Recognition of a Paraclostridium protein by a nanobody

The target was a Paraclostridium protein of the endonuclease/exonuclease/phosphatase family, or possibly one domain of it.

Target sequence: TDGVYLRSKKEQRGFIHTQFFINNKVVNIINTHLGLNEEERKIQIEEIYSYVNDLRGKIIICGDFNQTNIKIKDYYDLSILFSCENIETFQPSKSRIDYIFMSKNLRPSRYKVEFINLSDHYPVIGEFII

Starting nanobody sequence: QVQLQESGGGLVQPGGSLRLSCAASGSISSDNIMGWYRQTPGNQRELVATIFSDGSTIYADSLKGRFTISRENAENTVYLQMNSLKPEDTAIYYCKYIDDSSSTWSVAYWGQGTQVTVSS

Folding the sequences together gives this model.
Amino acid sequence: TDGVYLRSKKEQRGFIHTQFFINNKVVNIINTHLGLNEEERKIQIEEIYSYVNDLRGKIIICGDFNQTNIKIKDYYDLSILFSCENIETFQPSKSRIDYIFMSKNLRPSRYKVEFINLSDHYPVIGEFII
Amino acid sequence: QVQLQESGGGLVQPGGSLRLSCAASGSISSDNIMGWYRQTPGNQRELVATIFSDGSTIYADSLKGRFTISRENAENTVYLQMNSLKPEDTAIYYCKYIDDSSSTWSVAYWGQGTQVTVSS
């Protein structure tokens, strides 16, 4: 079962909610690209957190957060689980600003940053056991 | 406030086995994540295996089922059984502890590491 897309009406950066039905389990993917202003990012994270708090099933929150050291309450940072938190995802500032967070009822099997020169961001890949 | 004591490392021939253990002491939470990581000179520390308080596990793909992580929750001890050891498994193996009872998941502790050397 494919999920339903939900996009924020905000002009700068919102999120897309995609829902899947896999092995009789609901899997929610929230993909976001946060704004460049710190106060805006704080509001965006709170909006995402409130939104996902009403969801059932498994939840993945990912994307470009435009900030280092982002924490989301009750969610695991895959980079930290795999001891990759010092691996940059954004070349210009050599910082990790792209994240994959997962709800506590999920288990990952792999995390990797791909060092390919298609963008000033390196792709971040997470694999999960459903 | 958490101390980790690793043991069980050493020198072993290719094809041999070792069992590492890591005992956590201090302010131990009932919800915690423990794991083993390894590091070779000039490289980043990489995941070997992680075990959650509910017993579920994560393994690095490259180990192909040669390593088994287990834990004794009453003793706050985690074990790594390493079988069919190869020279490329030579590394310093570190125990990691994460307090999972906090809603922020902000504190991780590392052991001092134990050397594993696989050499003929």
């Amino acid at each position: 079962t494919d999920g339903v897309y939900l996009r924020s009406k905000k002009e700068q950066r919102g999120f897309i909610h995609t829902q899947f039905f896999i092995n009789n389990k609901v899997v929610n993917i929230i993909n976001t690209h946060l704004g460049l202003n710190e106060e805006e990012r704080k509001i965006q994270i709170e909006e995402i957190y409130s939104y996902v708090n009403d969801l059932r099933g498994k939840i993945i929150i990912c994307g470009d957060f435009n900030q280092t050291n982002i924490k989301i309450k009750d969610y695991y940072d895959l980079s930290i689980l795999f001891s990759c938190e010092n691996i940059e995802t954004f070349q210009p500032s050599k910082s990790r600003i792209d994240y994959i967070f997962m709800s506590k009822n999920l288990r990952p099997s792999r995390y990797k940053v791909e060092f390919i020169n298609l963008s000033d961001h390196y792709p971040v890949i997470g694999e999960f056991i459903i | 406030q958490v101390q980790l004591q690793e043991s069980g490392g050493g020198l072993v021939q290719p094809g041999g086995s070792l069992r590492l253990s890591c005992a956590a002491s201090g302010s131990i939470s009932s919800d915690n994540i423990m794991g083993w990581y390894r590091q070779t000179p000039g490289n980043q520390r990489e995941l070997v295996a992680t075990i959650f308080s509910d017993g579920s596990t994560i393994y690095a793909d490259s180990l192909k089922g040669r390593f088994t992580i287990s834990r004794e929750n009453a003793e706050n001890t985690v074990y790594l059984q390493m079988n069919s050891l190869k020279p490329e498994d030579t590394a310093i193996y570190y125990c990691k502890y994460i307090d999972d009872s906090s809603s922020t998941w902000s504190v991780a502790y590392w052991g001092q590491g134990t050397q594993v050397t696989v050499s003929s």

The site centred on a hydrophobic helical patch, target I80, L81 and F82, and the loop residue Y76, bordered by the charged K73, E85, K104 and R107. Numbering runs sequentially along each chain, without an antibody scheme, and all mutations were in the binder. The structures and outcomes described here are computed predictions, plausible but not experimentally verified.

1. The D100L, S102D, S103A variant was predicted to engage the target less strongly than the starting design. In CDR3, leucine 100 still lay against target Y76 but gave up aspartate's salt bridge to target K104. Binder A103 lost a backbone hydrogen bond to target D74, and binder D102 found no steady partner.

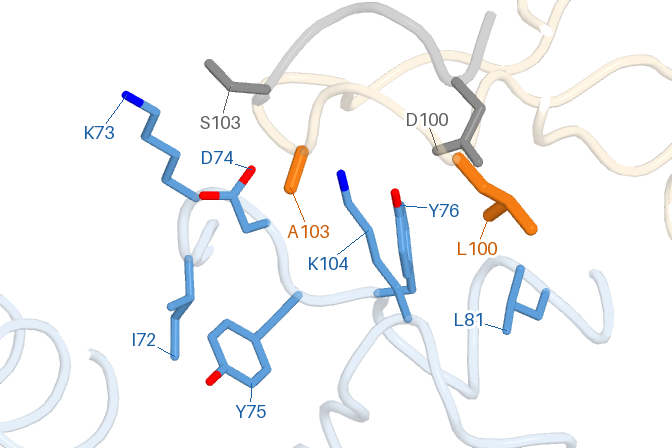
D100L and S103A near target K73, D74, Y76 and K104, with old side chains gray, new ones orange and target residues blue. Here and below, any dashes link polar atoms that lie close in one sampled model; a bond that most other predictions lack is treated as absent in the text.

2. Following F52E and D100W, the binder was expected to bind far more weakly, and it could not be placed reliably. In CDR2, F52 had rested against target Y76 and R107. Glutamate may have been too polar for that position, although the bulky tryptophan could also have interfered.

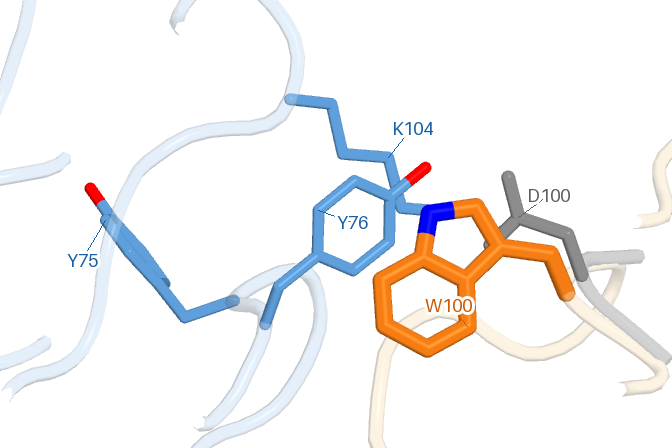
D100W near target Y76 and K104, with the variant laid onto the earlier pose.

3. The model indicated that S56F, I58Y and D100I greatly weakened the interface, leaving no dependable binding mode. Binder S56 had hydrogen-bonded to target R107, while binder I58 lay against target F82 and P108. Aromatic rings may have crowded this stretch of CDR2.

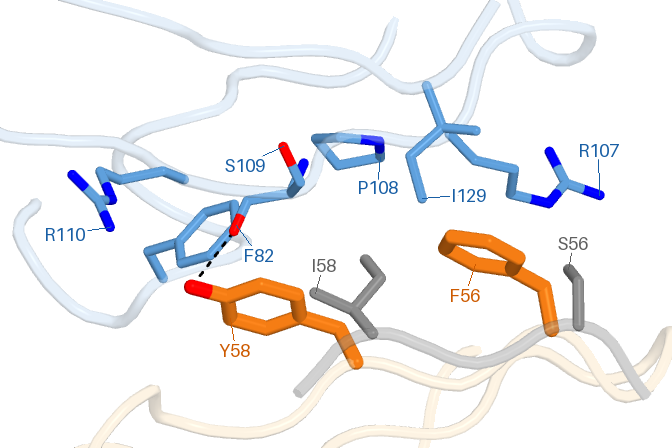
I58Y and S56F beside target F82, R107 and P108.

4. Bearing S56D, Y59Q and K96D, the binder was predicted to bind much less strongly, with no settled orientation. Binder Y59 had only grazed target S109, but binder K96 had donated a hydrogen bond to the backbone of target I80. Aspartate cannot ordinarily do so, which may explain part of the decline.

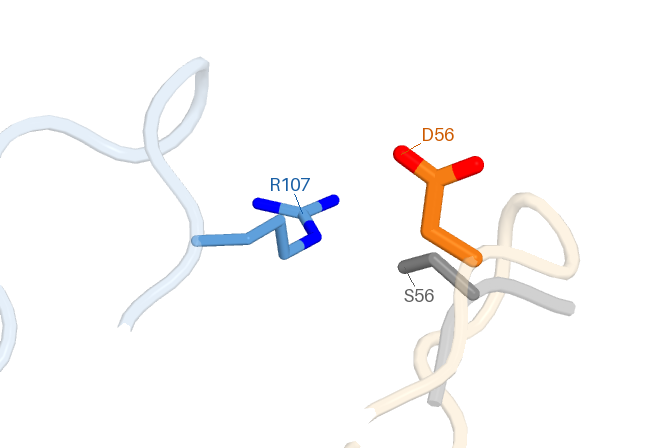
S56D beside target R107.

5. The D100Q, W105F variant engaged the target less strongly in the model than the starting design did. Glutamine lost the salt bridge to target K104, which paired with binder D31 instead. Tryptophan 105 had covered target Y76, I80 and L81, whereas phenylalanine met target Y75, Y76 and D77. Binder S103 also lost its hold on target K73 and D74.

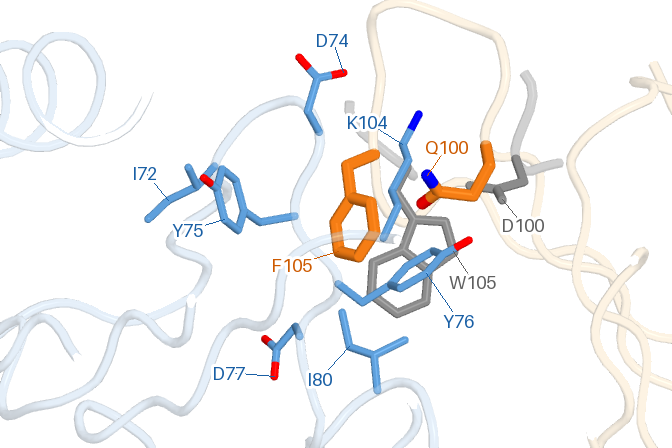
W105F and D100Q among target Y75, Y76, D77, I80 and K104.

6. After F52Y, D54S and D100I, predicted binding was far weaker and the binder's placement uncertain. The mutations removed the acidic partners of target R107 and K104 and added a hydroxyl to the ring beside target Y76. Their separate costs could not be distinguished.

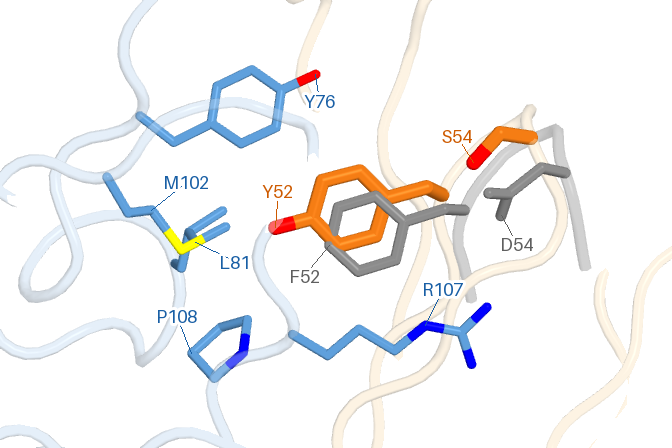
F52Y and D54S near target Y76, M102 and R107.

7. According to the model, F52E, D54E and D100W weakened the interface severely, and no reliable complex emerged. Glutamate 54 preserved the charge facing target R107, but its extra reach did not rescue the pair of mutations already tried in variant 2.

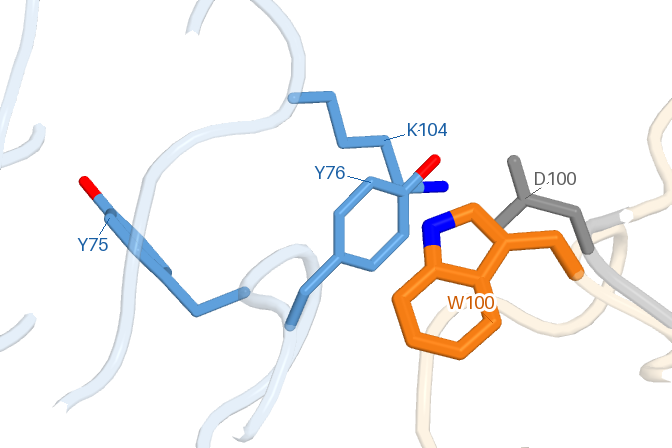
D100W beside target Y75, Y76 and K104, with the variant overlaid on the earlier pose.

8. With I33F, T50I and F52V, the binder was expected to bind far less strongly and lacked a well-defined pose. Binder I33 and F52 had both leaned on target Y76, while binder T50 only brushed target L81. Enlarging position 33 while shrinking position 52 plausibly spoiled the fit around the tyrosine.

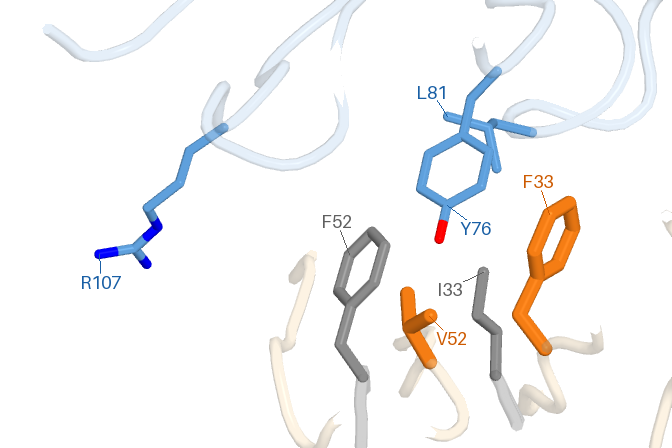
I33F and F52V near target Y76, L81 and R107.

9. The D54A, D100T, S103T variant was predicted to engage the target far less strongly than the starting design, and its position was unresolved. As in variant 6, the salt bridges to target R107 and K104 could no longer form, which may have left that basic edge poorly matched.

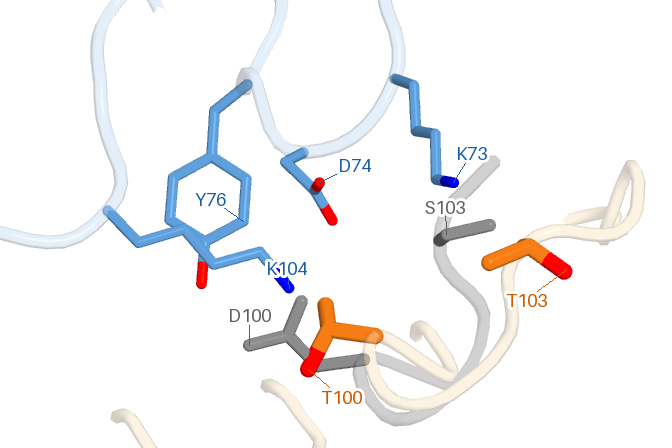
D100T and S103T near target K73, Y76 and K104, with the variant laid onto the earlier pose.

10. Following F52L and T104L, modelled binding was much weaker, without a trustworthy pose. Binder T104 had scarcely reached target K71, so suspicion fell on position 52. Leucine is hydrophobic but lacks the flat face that phenylalanine had offered target Y76 and R107.

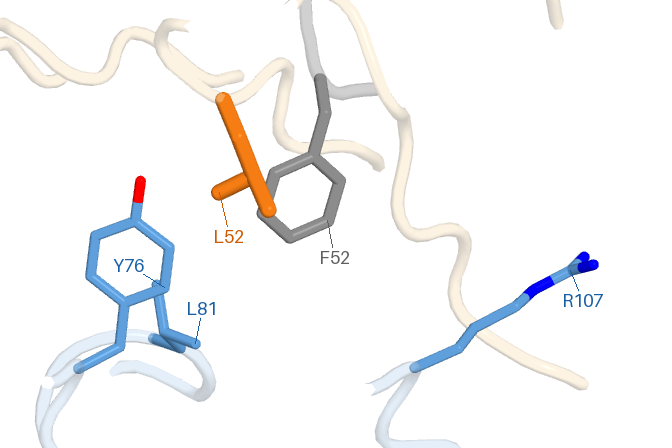
F52L beside target Y76, L81 and R107.

11. The model indicated that D100M and S106N strengthened the interface, and this became the best design so far. Methionine stayed against target Y76, while binder D31 took over the salt bridge to target K104, so aspartate 100 was evidently dispensable. Asparagine 106 reached target I80 where serine had made no steady contact, and binder I33 and I98 closed onto target L81. Better coverage of the helix probably outweighed the contacts lost by binder S103 and W105.

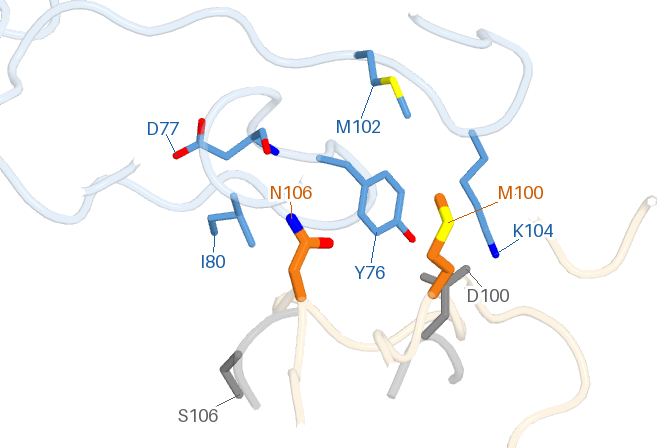
D100M and S106N near target Y76, I80 and K104.

12. Bearing I98Q and M100D, the binder was predicted to bind less strongly than variant 11. The restored aspartate regained its salt bridge to target K104, but glutamine 98 only skimmed the helix where isoleucine had sat against target L81. That nonpolar contact appeared to be worth more than the recovered ion pair.

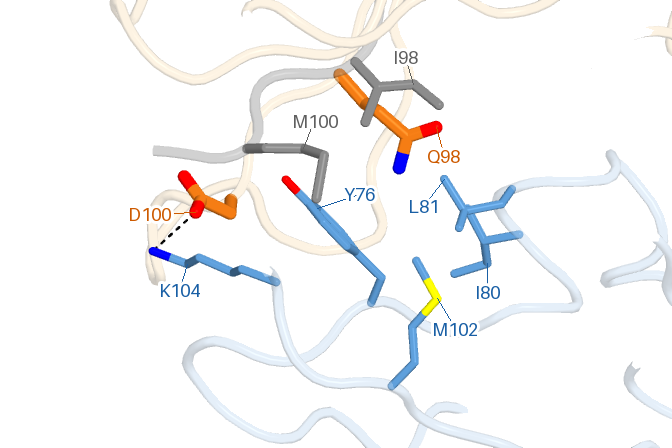
M100D and I98Q near target Y76, I80, L81 and K104.

13. The D31W, F52R variant was computed to engage the target far less strongly than variant 11, with no credible arrangement. Tryptophan removed the salt bridge from position 31 to target K104. Arginine replaced a ring lying against target M102 and R107, and probably brought like charges together.

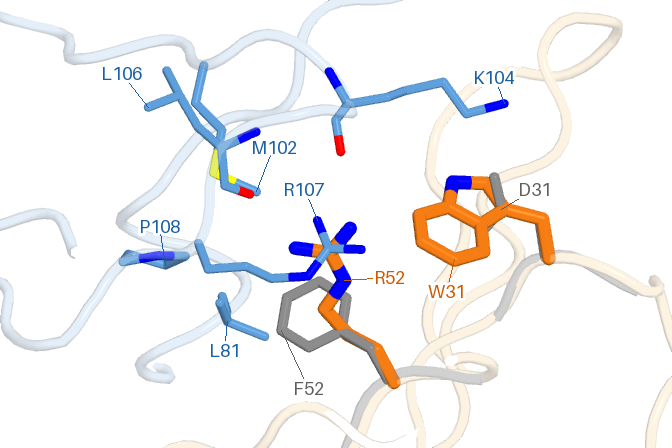
F52R and D31W near target M102, K104 and R107, with the variant laid onto the earlier pose.

14. After D31W, I58L and A108Y, predicted binding was stronger than in variant 11, making this the best design so far. Where alanine had lacked a steady partner, tyrosine 108 lay against target I80 and hydrogen-bonded to target E85. Leucine 58 kept target F82 and exchanged target P108 for L81 and S109. Tryptophan 31 lost the salt bridge and made no lasting contact, yet was tolerated, pointing to F52R as the likelier liability in variant 13.

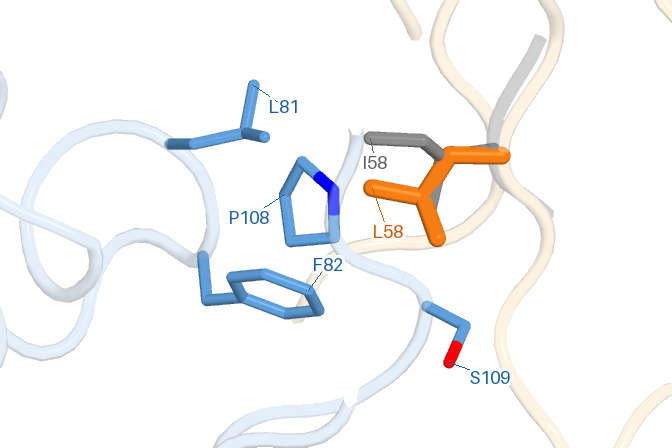
I58L among target L81, F82, P108 and S109.

15. In the model, L58P, Y59H and S102D weakened the interface relative to variant 14. The binder shifted, and proline met target R107 in place of leucine's partners, target L81, F82 and S109, presumably a poor exchange of hydrophobic surface. Histidine 59 hardly reached the target, and position 102 lost its backbone hydrogen bond to target Y76.

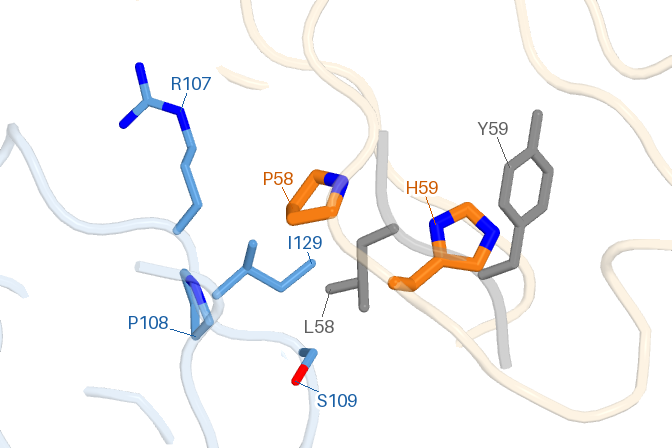
L58P and Y59H near target R107, P108 and S109, with the earlier binder laid onto the variant's pose.

16. Carrying S103D, W105F and N106T, the binder was expected to bind more strongly than variant 14, and the mutations were kept. In a shifted pose, aspartate 103 traded a backbone hydrogen bond to target D74 for a salt bridge to target K73. Position 106 moved from target K71 to I80. Phenylalanine 105 surrendered tryptophan's broad contact with the hydrophobic patch, but binder W31 settled against target D74 and Y76, hydrogen-bonding to the latter, which may have compensated.

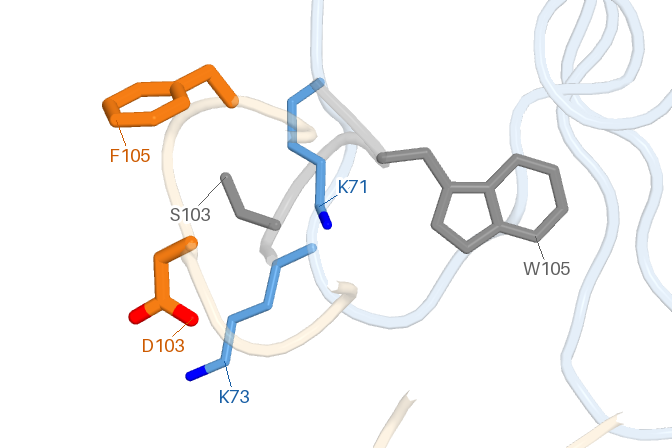
W105F and S103D near target K71 and K73, with the earlier binder laid onto the variant's pose.

Variant 16 was the best overall, with a confidently modelled interface and far stronger predicted binding than the start. It differed from the starting design by D31W, I58L, D100M, S103D, W105F, S106T and A108Y.

Final sequence: QVQLQESGGGLVQPGGSLRLSCAASGSISSWNIMGWYRQTPGNQRELVATIFSDGSTLYADSLKGRFTISRENAENTVYLQMNSLKPEDTAIYYCKYIDMSSDTFTVYYWGQGTQVTVSS

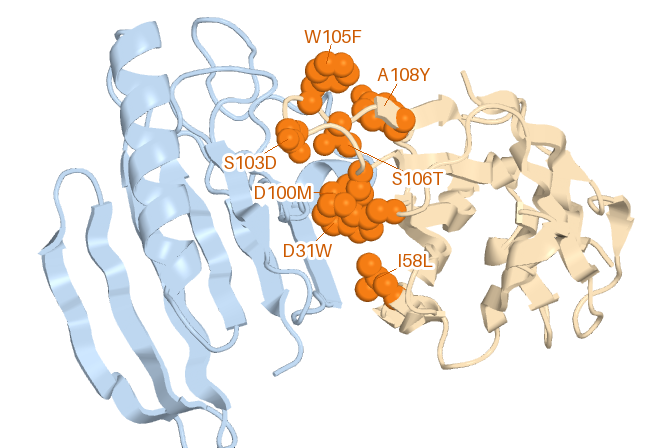
The whole final complex, with the target pale blue, the binder pale orange and side chains that differ from the start as orange spheres.

The predictions favored broad nonpolar coverage of target Y76, I80, L81 and F82. Binder W31, I33, F52 and M100 surrounded the tyrosine, while binder Y37, L47, L58, I98, T106 and Y108 covered the helix, whose backbone accepted hydrogen bonds from binder Y37 and K96. At the rim they favored complementary charges: binder D54 against target R107, binder D103 against target K73, and binder K96 against target E85. Binder position 100 did not need an acid, nor position 105 a tryptophan, when other contacts compensated.

Because mutations always came in groups, individual preferences remained inferences. The clearest was to keep binder F52, since every variant replacing it fared far worse. The predictions also disfavored binders that neutralized D54, reversed the charge of K96, made I98 polar, or placed aromatic rings at both 56 and 58, proline at 58 or aspartate at 102.